# Mutating a minibinder against an Arthrobacter DUF4440 protein

A phenylalanine on one strand of the target, with a helical phenylalanine and a lysine close by, gives this site an aromatic patch with a charged rim. The target is a DUF4440 domain-containing protein from Arthrobacter, possibly just one domain of it.

Target sequence: MPNPSSAELAAIIKTAVEDRNGTVLDNPSAPRLEDGQTTAACRAKRARDLPVVVRSKAGFRSKGFWYTDFSTKITVESVEVTGPTASVHFKELTEEHQASAANGPSKVPSGYSVSETATFRASADGWQLDSIAPSAPGGLLPMSIVKG

Starting minibinder, 81 residues: MTVKEIIDIIFKVVKKYDKDPDDEEAMNKLNEAFQIAILSKFKVSKEDLDEIKEAKKEIKKLPGNYDQAIMILDALEASAK

In silico complex, binder last:
């Protein structure tokens, strides 16, 4: 398996973050990463996270607030490839589009910036995303980033 | 965290954001305040309600668009039950 470019890994990360945020939408979107692009552990974590996200969305909706769109920019800060594994430190900058029952769609987006680490494993199907997690603990995270 | 503390955070963030709309720390702080306002249970007194309403008036006078700050205040007001 040839070493991946940072652009290849960044594209997988961006799609994964977009899939993660797609679960937060009031009308959720289907994931776009294919099973061959993720490890079983990665998919298991996403399955465990989903009910937590659903509960948080219900909390927002009960107060009359929901999300209508997300837009994400990924900035790769470092890439380390060691044999069949790769580790990517990156910054996620995400715009969030919200609406409320009281005022309709917000005229300006909100957003967040978080530093994260993605891990990858090489496989016969290419490089598979294994995990994404915040690089530093602490603070309140966006709804889509579930701890544990 | 109290209603007054969230209102104080909002005004600090609005001032920073006015100077630099790309201030990521301010953006994160406002997002954090919004999630806290939505997901936390608050004891909202009559005095808190008056402060929320006054804060909304002050923010609406500012040049620019601070819809997120208004949404936070609306969420706090909705917790007055």
């Amino acid at each position: 398996m040839p070493n991946p470019s940072s652009a290849e890994l960044a594209a997988i990360i961006k799609t994964a973050v977009e899939d993660r945020n797609g679960t937060v939408l009031d009308n959720p979107s289907a994931p776009r990463l294919e099973d061959g692009q993720t490890t079983a552990a990665c998919r298991a974590k996403r399955a465990r996270d989903l009910p937590v996200v659903v509960r948080s969305k219900a909390g927002f909706r009960s107060k009359g607030f929901w999300y209508t769109d997300f837009s994400t920019k990924i900035t790769v800060e470092s890439v380390e490839v060691t044999g069949p594994t790769a580790s990517v430190h990156f910054k996620e900058l995400t715009e969030e589009h919200q609406a409320s029952a009281a005022n309709g769609p917000s005229k300006v987006p909100s957003g967040y910036s978080v530093s994260e680490t993605a891990t990858f494993r090489a496989s016969a199907d290419g490089w598979q995303l294994d995990s994404i997690a915040p690089s530093a603990p602490g603070g309140l995270l966006p709804m889509s980033i579930v701890k544990g | 965290m109290t209603v007054k503390e969230i209102i104080d955070i909002i005004f600090k963030v609005v001032k920073k954001y006015d100077k630099d709309p790309d201030d990521e720390e301010a953006m994160n702080k406002l997002n954090e305040a919004f999630q806290i306002a939505i997901l936390s249970k608050f004891k909202v007194s009559k005095e808190d309600l008056d402060e929320i309403k006054e804060a909304k008036k002050e923010i609406k006078k500012l040049p620019g668009n601070y819809d997120q700050a208004i949404m936070i205040l609306d969420a706090l007001e909705a917790s007055a039950k």

The binder presented helices 2 and 4 to the site, and both touched that strand phenylalanine, the target's Phe65. All structures and binding outcomes here were computed, and none was measured. In each round, a script mutated the best design so far, the parent sequence, and the result was compared with that parent.

## Round 1: Asn31Ser/Ile38Leu

On binder helix 2, Asn31 hydrogen-bonded to the target's Glu96 and Gly111 backbone, while Ile38 packed against its Phe60, Lys63 and Phe65. The predicted effect was strongly negative. Leu38 kept the same partners, but Ser31 reached only Glu96, and the binder's Glu24 and Met27 lost touch with target Ser113. The shorter serine may have loosened this end of the helix.

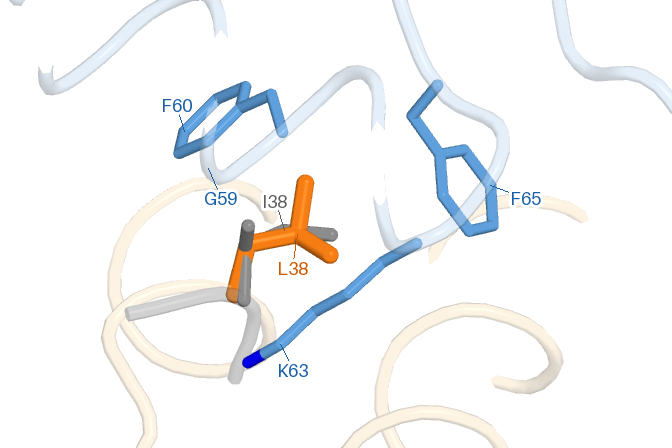
Ile38Leu beside target Phe60, Lys63 and Phe65, with the old side chain gray, the new one orange and target residues blue. Throughout, dashed lines are the polar contacts of just the one model drawn; the discussion ignores those that don't recur across predictions.

## Round 2: Ile38Leu/Asn65Gly

Ile38Leu returned, now with a mutation of the binder's loop residue Asn65, which rested on target Val108. By the model, binding was about as likely as before, and the parent stayed. Leu38 again kept its partners, while Gly65 only grazed Val108. Leucine thus looked tolerable, pointing to Asn31Ser as the likelier culprit in round 1.

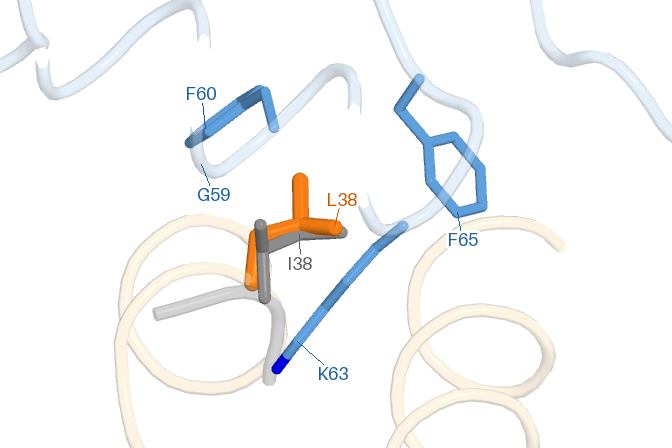
Ile38Leu with target Gly59, Phe60, Lys63 and Phe65.

## Round 3: Ile36Glu/Ala75Gly

Ile36 on helix 2 lay against target Leu140, and Ala75 on helix 4 against target Phe65. The pair was much less likely to bind, by the model, and no reliable pose emerged. Either change could have been responsible: glutamate brings charge to a hydrophobic contact, and glycine removes a methyl group and weakens helices.

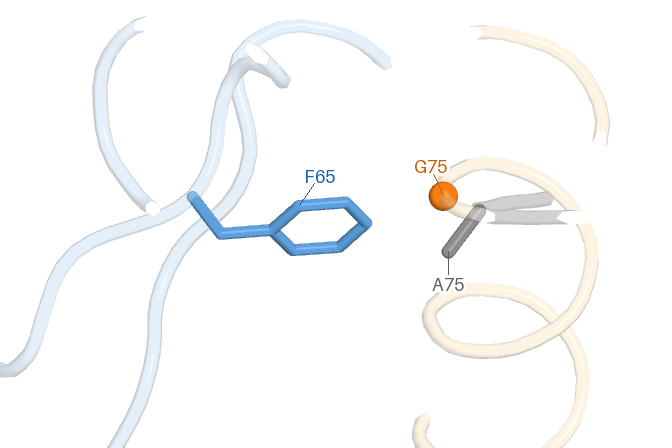
Ala75Gly next to target Phe65.

## Round 4: Asn31Asp/Met71Tyr

Asn31 held its hydrogen bonds to target Glu96 and Gly111, and Met71 on helix 4 covered target Phe65 and Gln98. The predicted effect was neutral, leaving the parent in place. Asp31 lost those bonds and put its negative charge near Glu96. Tyr71 extended to the target's Ala99, Ser100 and Ser106, hydrogen-bonding to the backbone of Gly104 and Ser106. A gain and a loss may have cancelled.

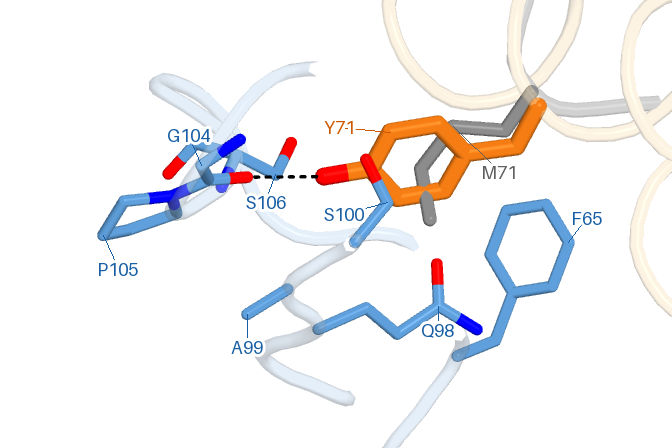
Met71Tyr among target Phe65, Gln98, Ala99, Ser100, Gly104 and Ser106.

## Round 5: Met27Ser/Phe34Gln

Both residues sat on helix 2, Met27 across the target's Gly111, Tyr112 and Ser113, and Phe34 against its Phe60, Phe65 and Gln98. Predicted binding became far less likely, and the model could not place the binder with confidence. Giving up two large nonpolar side chains probably cost too much packing.

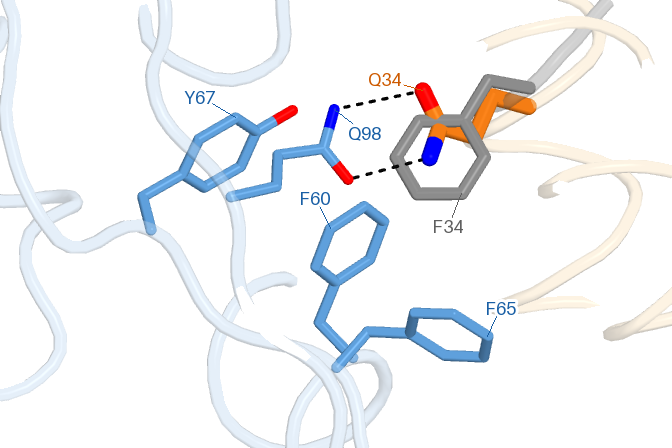
Phe34Gln with target Phe60, Phe65, Tyr67 and Gln98.

## Round 6: Gln68Ile/Ala75Pro

On helix 4, Gln68 touched target Ser110 and Ala75 touched target Phe65. The predicted effect was large and negative. Both new residues kept those contacts, but the binder's Ser79 lost its hydrogen bond to target Lys63. Proline, lacking a backbone NH, may have distorted the helix, though isoleucine could share the blame.

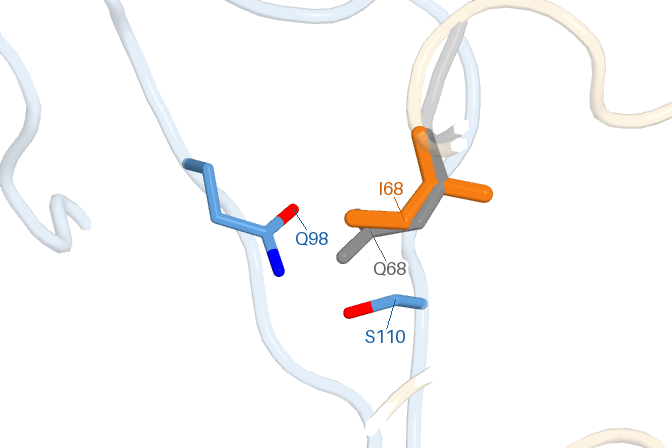
Gln68Ile near target Gln98 and Ser110.

## Round 7: Gln35Asn/Met71Ala

Gln35 on helix 2 packed on target Leu140 and Pro142 and hydrogen-bonded to the Leu141 backbone, while Met71 lay over target Phe65 and Gln98. The model made this variant much less likely to bind and found no dependable pose. Both side chains were shortened, so either may have fallen short of its partners.

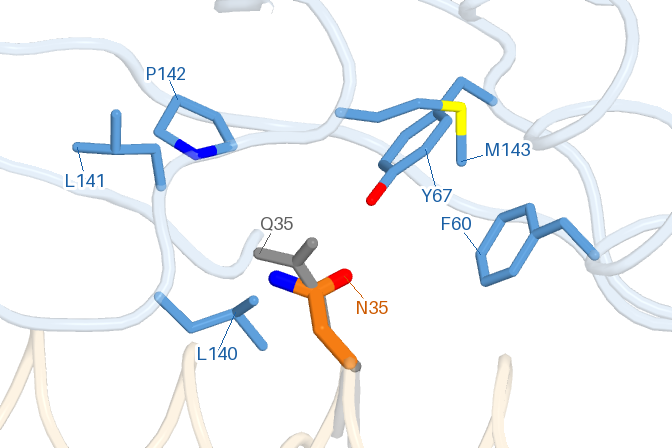
Gln35Asn beside the target's Leu140 to Met143 loop.

## Round 8: Glu32Ala/Met71Phe

Glu32 on helix 2 leaned on target Leu140, and Met71 on target Phe65 and Gln98. Together the mutations had a strongly negative predicted effect. Ala32 still touched Leu140, and Phe71 met the target's Phe65, Asn103 and Ser106 but not Gln98. These modest shifts did not explain so large a drop.

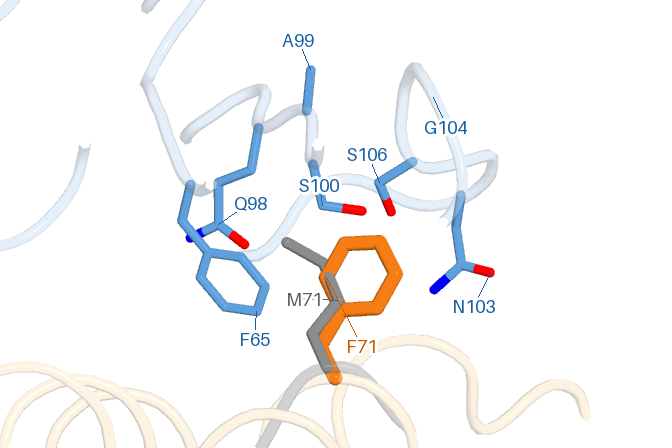
Met71Phe with target Phe65, Gln98, Asn103 and Ser106.

## Round 9: Ala37Gln/Met71His

Ala37 on helix 2 only brushed target Lys63, whereas Met71 packed on target Phe65 and Gln98. By the model, binding was far less likely, with no trustworthy pose to inspect. Glutamine may have crowded the site, or histidine may have been too polar to cover Phe65.

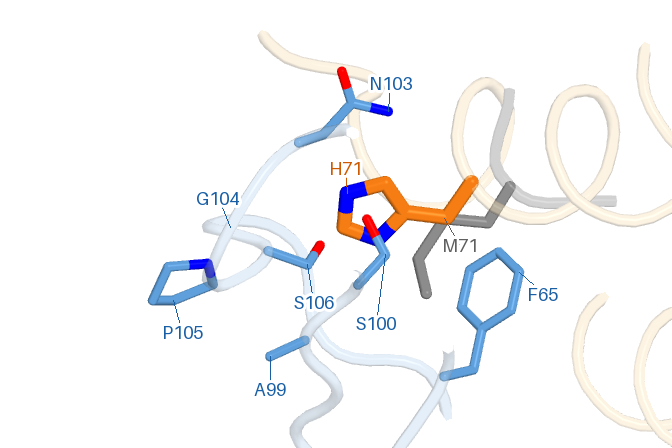
Met71His near target Phe65, Ala99, Ser100 and Ser106.

## Round 10: Asp50Glu

Asp50 lay on binder helix 3 and had no persistent contact with the target. The predicted effect was negative. Glu50 made no lasting contact either, so the interface offered no explanation.

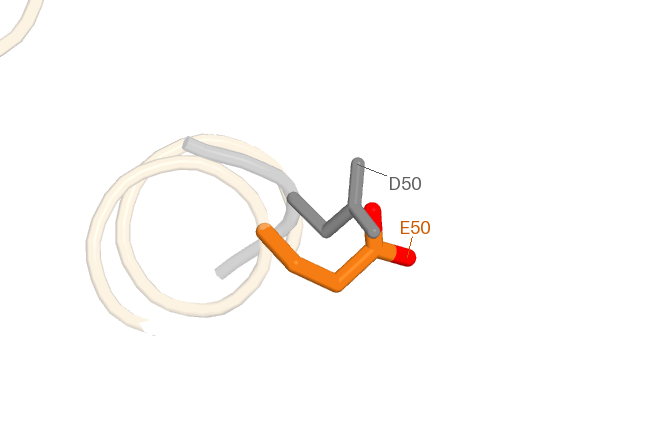
Asp50Glu, with no target residue close enough to draw.

## Round 11: Asn28Phe

Asn28 on helix 2 packed against target Ser113 and hydrogen-bonded to its backbone. The mutant was much less likely to bind, by the model, and had no convincing pose. Phenylalanine cannot make that side-chain hydrogen bond, and its ring may have been too bulky so close to the strand.

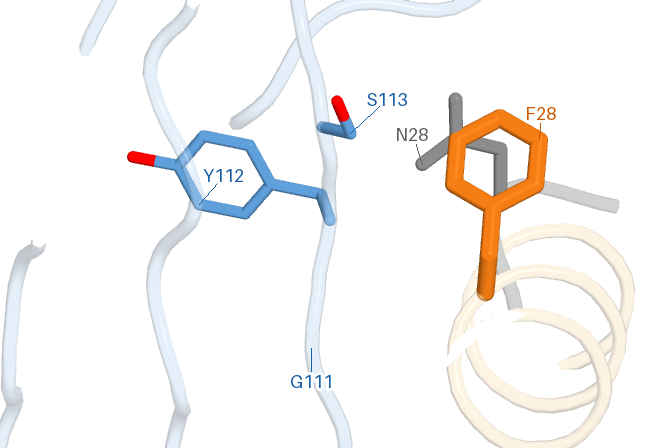
Asn28Phe facing target Gly111, Tyr112 and Ser113.

## Round 12: Ile38Val/Met71Phe

Ile38 and Met71 both touched target Phe65, the former also meeting Phe60 and Lys63 and the latter Gln98. The predicted effect was positive, and this became the parent sequence. Val38 kept the isoleucine's contacts, including a backbone hydrogen bond to Lys63. Phe71 retained Phe65 and Gln98 and added the target's Ala99, Ser100 and Ser106. Since Phe71 had fared badly in round 8, context evidently mattered: perhaps the smaller valine let the ring settle, or Glu32Ala had masked a benefit.

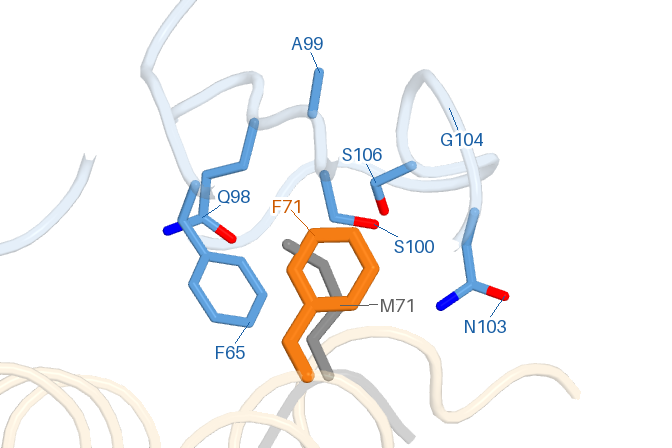
Met71Phe with target Phe65, Gln98, Ala99, Ser100 and Ser106.

## Round 13: Lys12Glu/Ala78Ile

Lys12 on helix 1 had no regular target partner, and Ala78 on helix 4 scarcely reached target Lys63. By the model, the pair was more likely to bind, and both mutations were carried forward. Ile78 now packed on Lys63, although the binder's Asp67 lost its hydrogen bond to target Ser106. Covering the lysine's aliphatic stem was a plausible gain, but Glu12, still off the interface, could have helped indirectly.

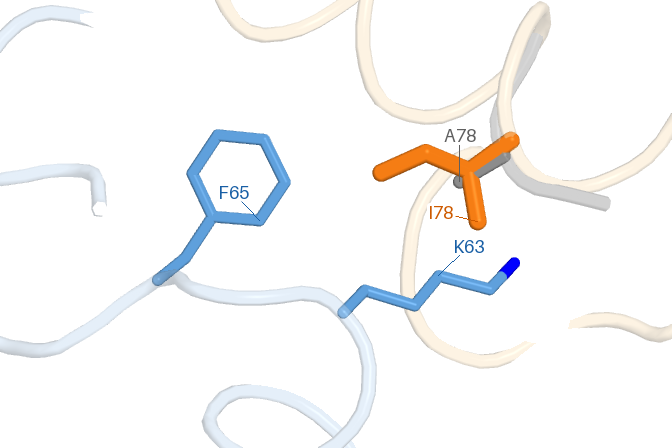
Ala78Ile next to target Lys63 and Phe65.

## Round 14: Met27Glu/Glu32Val

On helix 2, Met27 spanned target Gly111 to Ser113, and Glu32 touched target Leu140. The predicted effect was negative. Val32 stayed on Leu140. Glu27 hydrogen-bonded to the Gly111 backbone but left Tyr112 and Ser113 and sat near target Glu95, while the binder's Asn31 lost its own bond to Gly111. Charge repulsion and reduced packing may both have contributed.

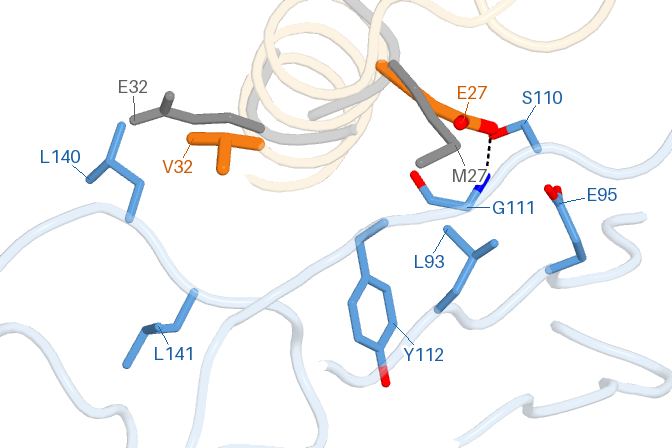
Met27Glu/Glu32Val with target Glu95, Gly111, Tyr112 and Leu140.

## Round 15: Ser79Leu

Ser79, near the end of helix 4, hydrogen-bonded to target Lys63. Replacing it made predicted binding far less likely. Leu79 hardly met the lysine, the binder's Asn31 lost its bonds to target Glu96 and Gly111, and its Phe34 came off target Phe65. Swapping a small hydroxyl-bearing residue for a bulky nonpolar one seemed to shift the whole binder.

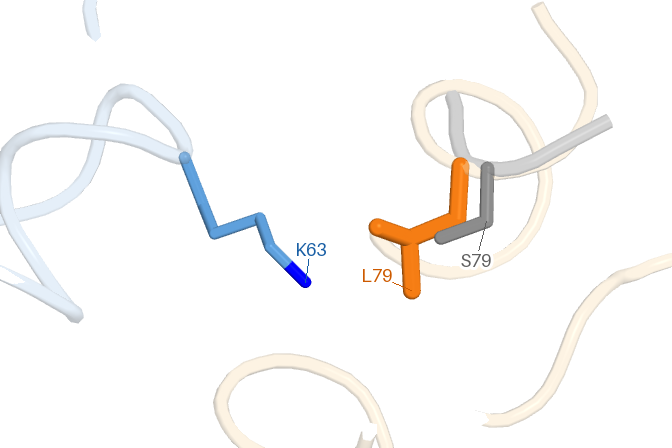
Ser79Leu beside target Lys63, with the old binder superimposed on the new pose.

## Round 16: Glu24Lys

Glu24 on helix 2 formed a salt bridge with target Lys91 and a hydrogen bond with target Ser113. The charge reversal had a large negative predicted effect, and the pose became uncertain. Most likely, attraction to Lys91 had turned into repulsion.

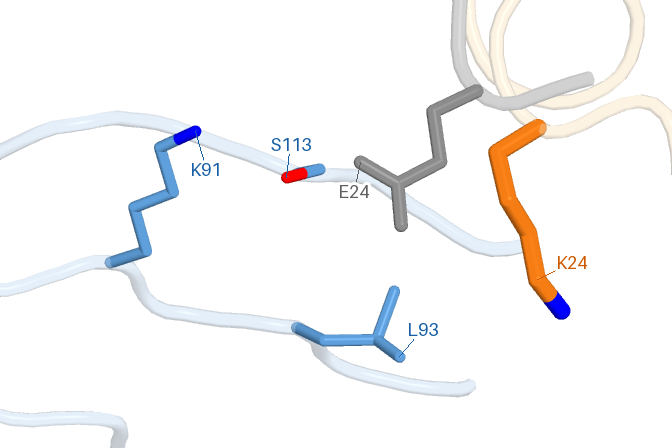
Glu24Lys with target Lys91, Leu93 and Ser113.

## Round 17: Gln68Thr

Gln68 on helix 4 rested against target Ser110. The model saw essentially no change in the likelihood of binding, so the parent was retained. Thr68 kept Ser110 and hydrogen-bonded to target Gln98, suggesting that a smaller polar residue could serve equally well.

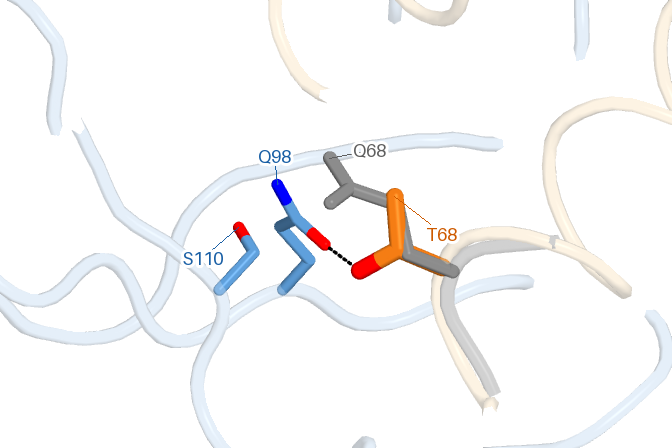
Gln68Thr near target Gln98 and Ser110.

## Round 18: Glu24Pro/Leu39Tyr

At opposite ends of helix 2, Glu24 paired with target Lys91 and Leu39 packed on target Gly59 and Phe60. The predicted effect was sharply negative, with no credible pose. Proline removed the salt bridge, which might have sufficed, and tyrosine may also have been too large against the target's helix.

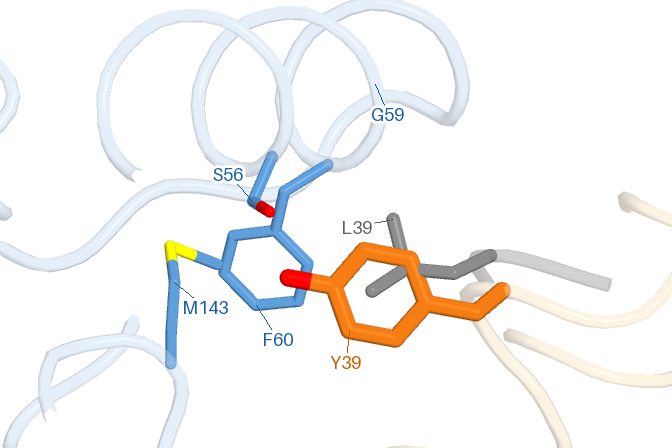
Leu39Tyr with target Ser56, Gly59, Phe60 and Met143.

## Round 19: Asn31Thr

Asn31 on helix 2 linked the target's Glu96 and Gly111 backbone through hydrogen bonds. The mutant was more likely to bind, by the model, and became the parent sequence. Thr31 gave up Glu96, kept Gly111 and packed on target Leu140. Its hydroxyl and methyl groups apparently suited a spot between polar backbone and leucine. Neither serine nor aspartate had held Gly111 or reached Leu140.

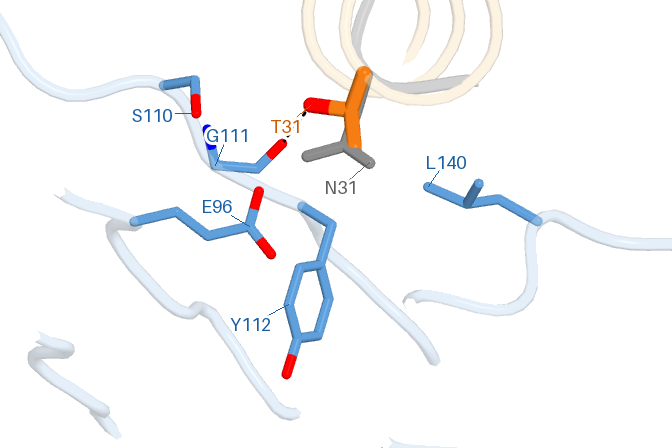
Asn31Thr with target Glu96, Gly111 and Leu140.

## What the target wants from a binder

The best design carried Lys12Glu/Asn31Thr/Ile38Val/Met71Phe/Ala78Ile. By the model, it was far more likely to bind than the starting sequence, and its interface was confidently predicted.

Final sequence: MTVKEIIDIIFEVVKKYDKDPDDEEAMNKLTEAFQIAVLSKFKVSKEDLDEIKEAKKEIKKLPGNYDQAIFILDALEISAK

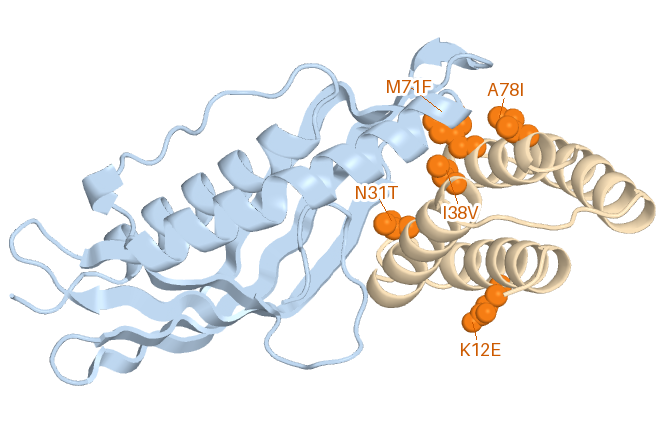
The final complex, with the target pale blue, the binder pale orange and side chains that differ from the start as orange spheres.

The predictions favored a nonpolar center around the target's Phe60 and Phe65, made by binder Phe34, Val38, Leu39, Phe71 and Ala75. The aromatic ring at 71 helped only in company with Val38, and most evidence for this center came from paired mutations. Beside it, target Lys63 was best met by a hydrophobic side chain at binder position 78 and a small hydrogen-bonding one at 79.

Along the rest of helix 2, the model preferred Glu24 opposite target Lys91, Met27 lying along the strand, Asn28 bonding to the target's Ser113 backbone and Thr31 between its Gly111 and Leu140. Binder Gln35 reached the backbone of the target's Leu141 loop, while positions 65 and 68 appeared more forgiving.

The predictions argued most clearly against a positive charge at binder position 24 and bulky nonpolar residues at 28 or 79. Less directly, they disfavored acidic side chains near target Glu95 and Glu96, glycine or proline at binder position 75, and polar replacements for Met27 and Phe34.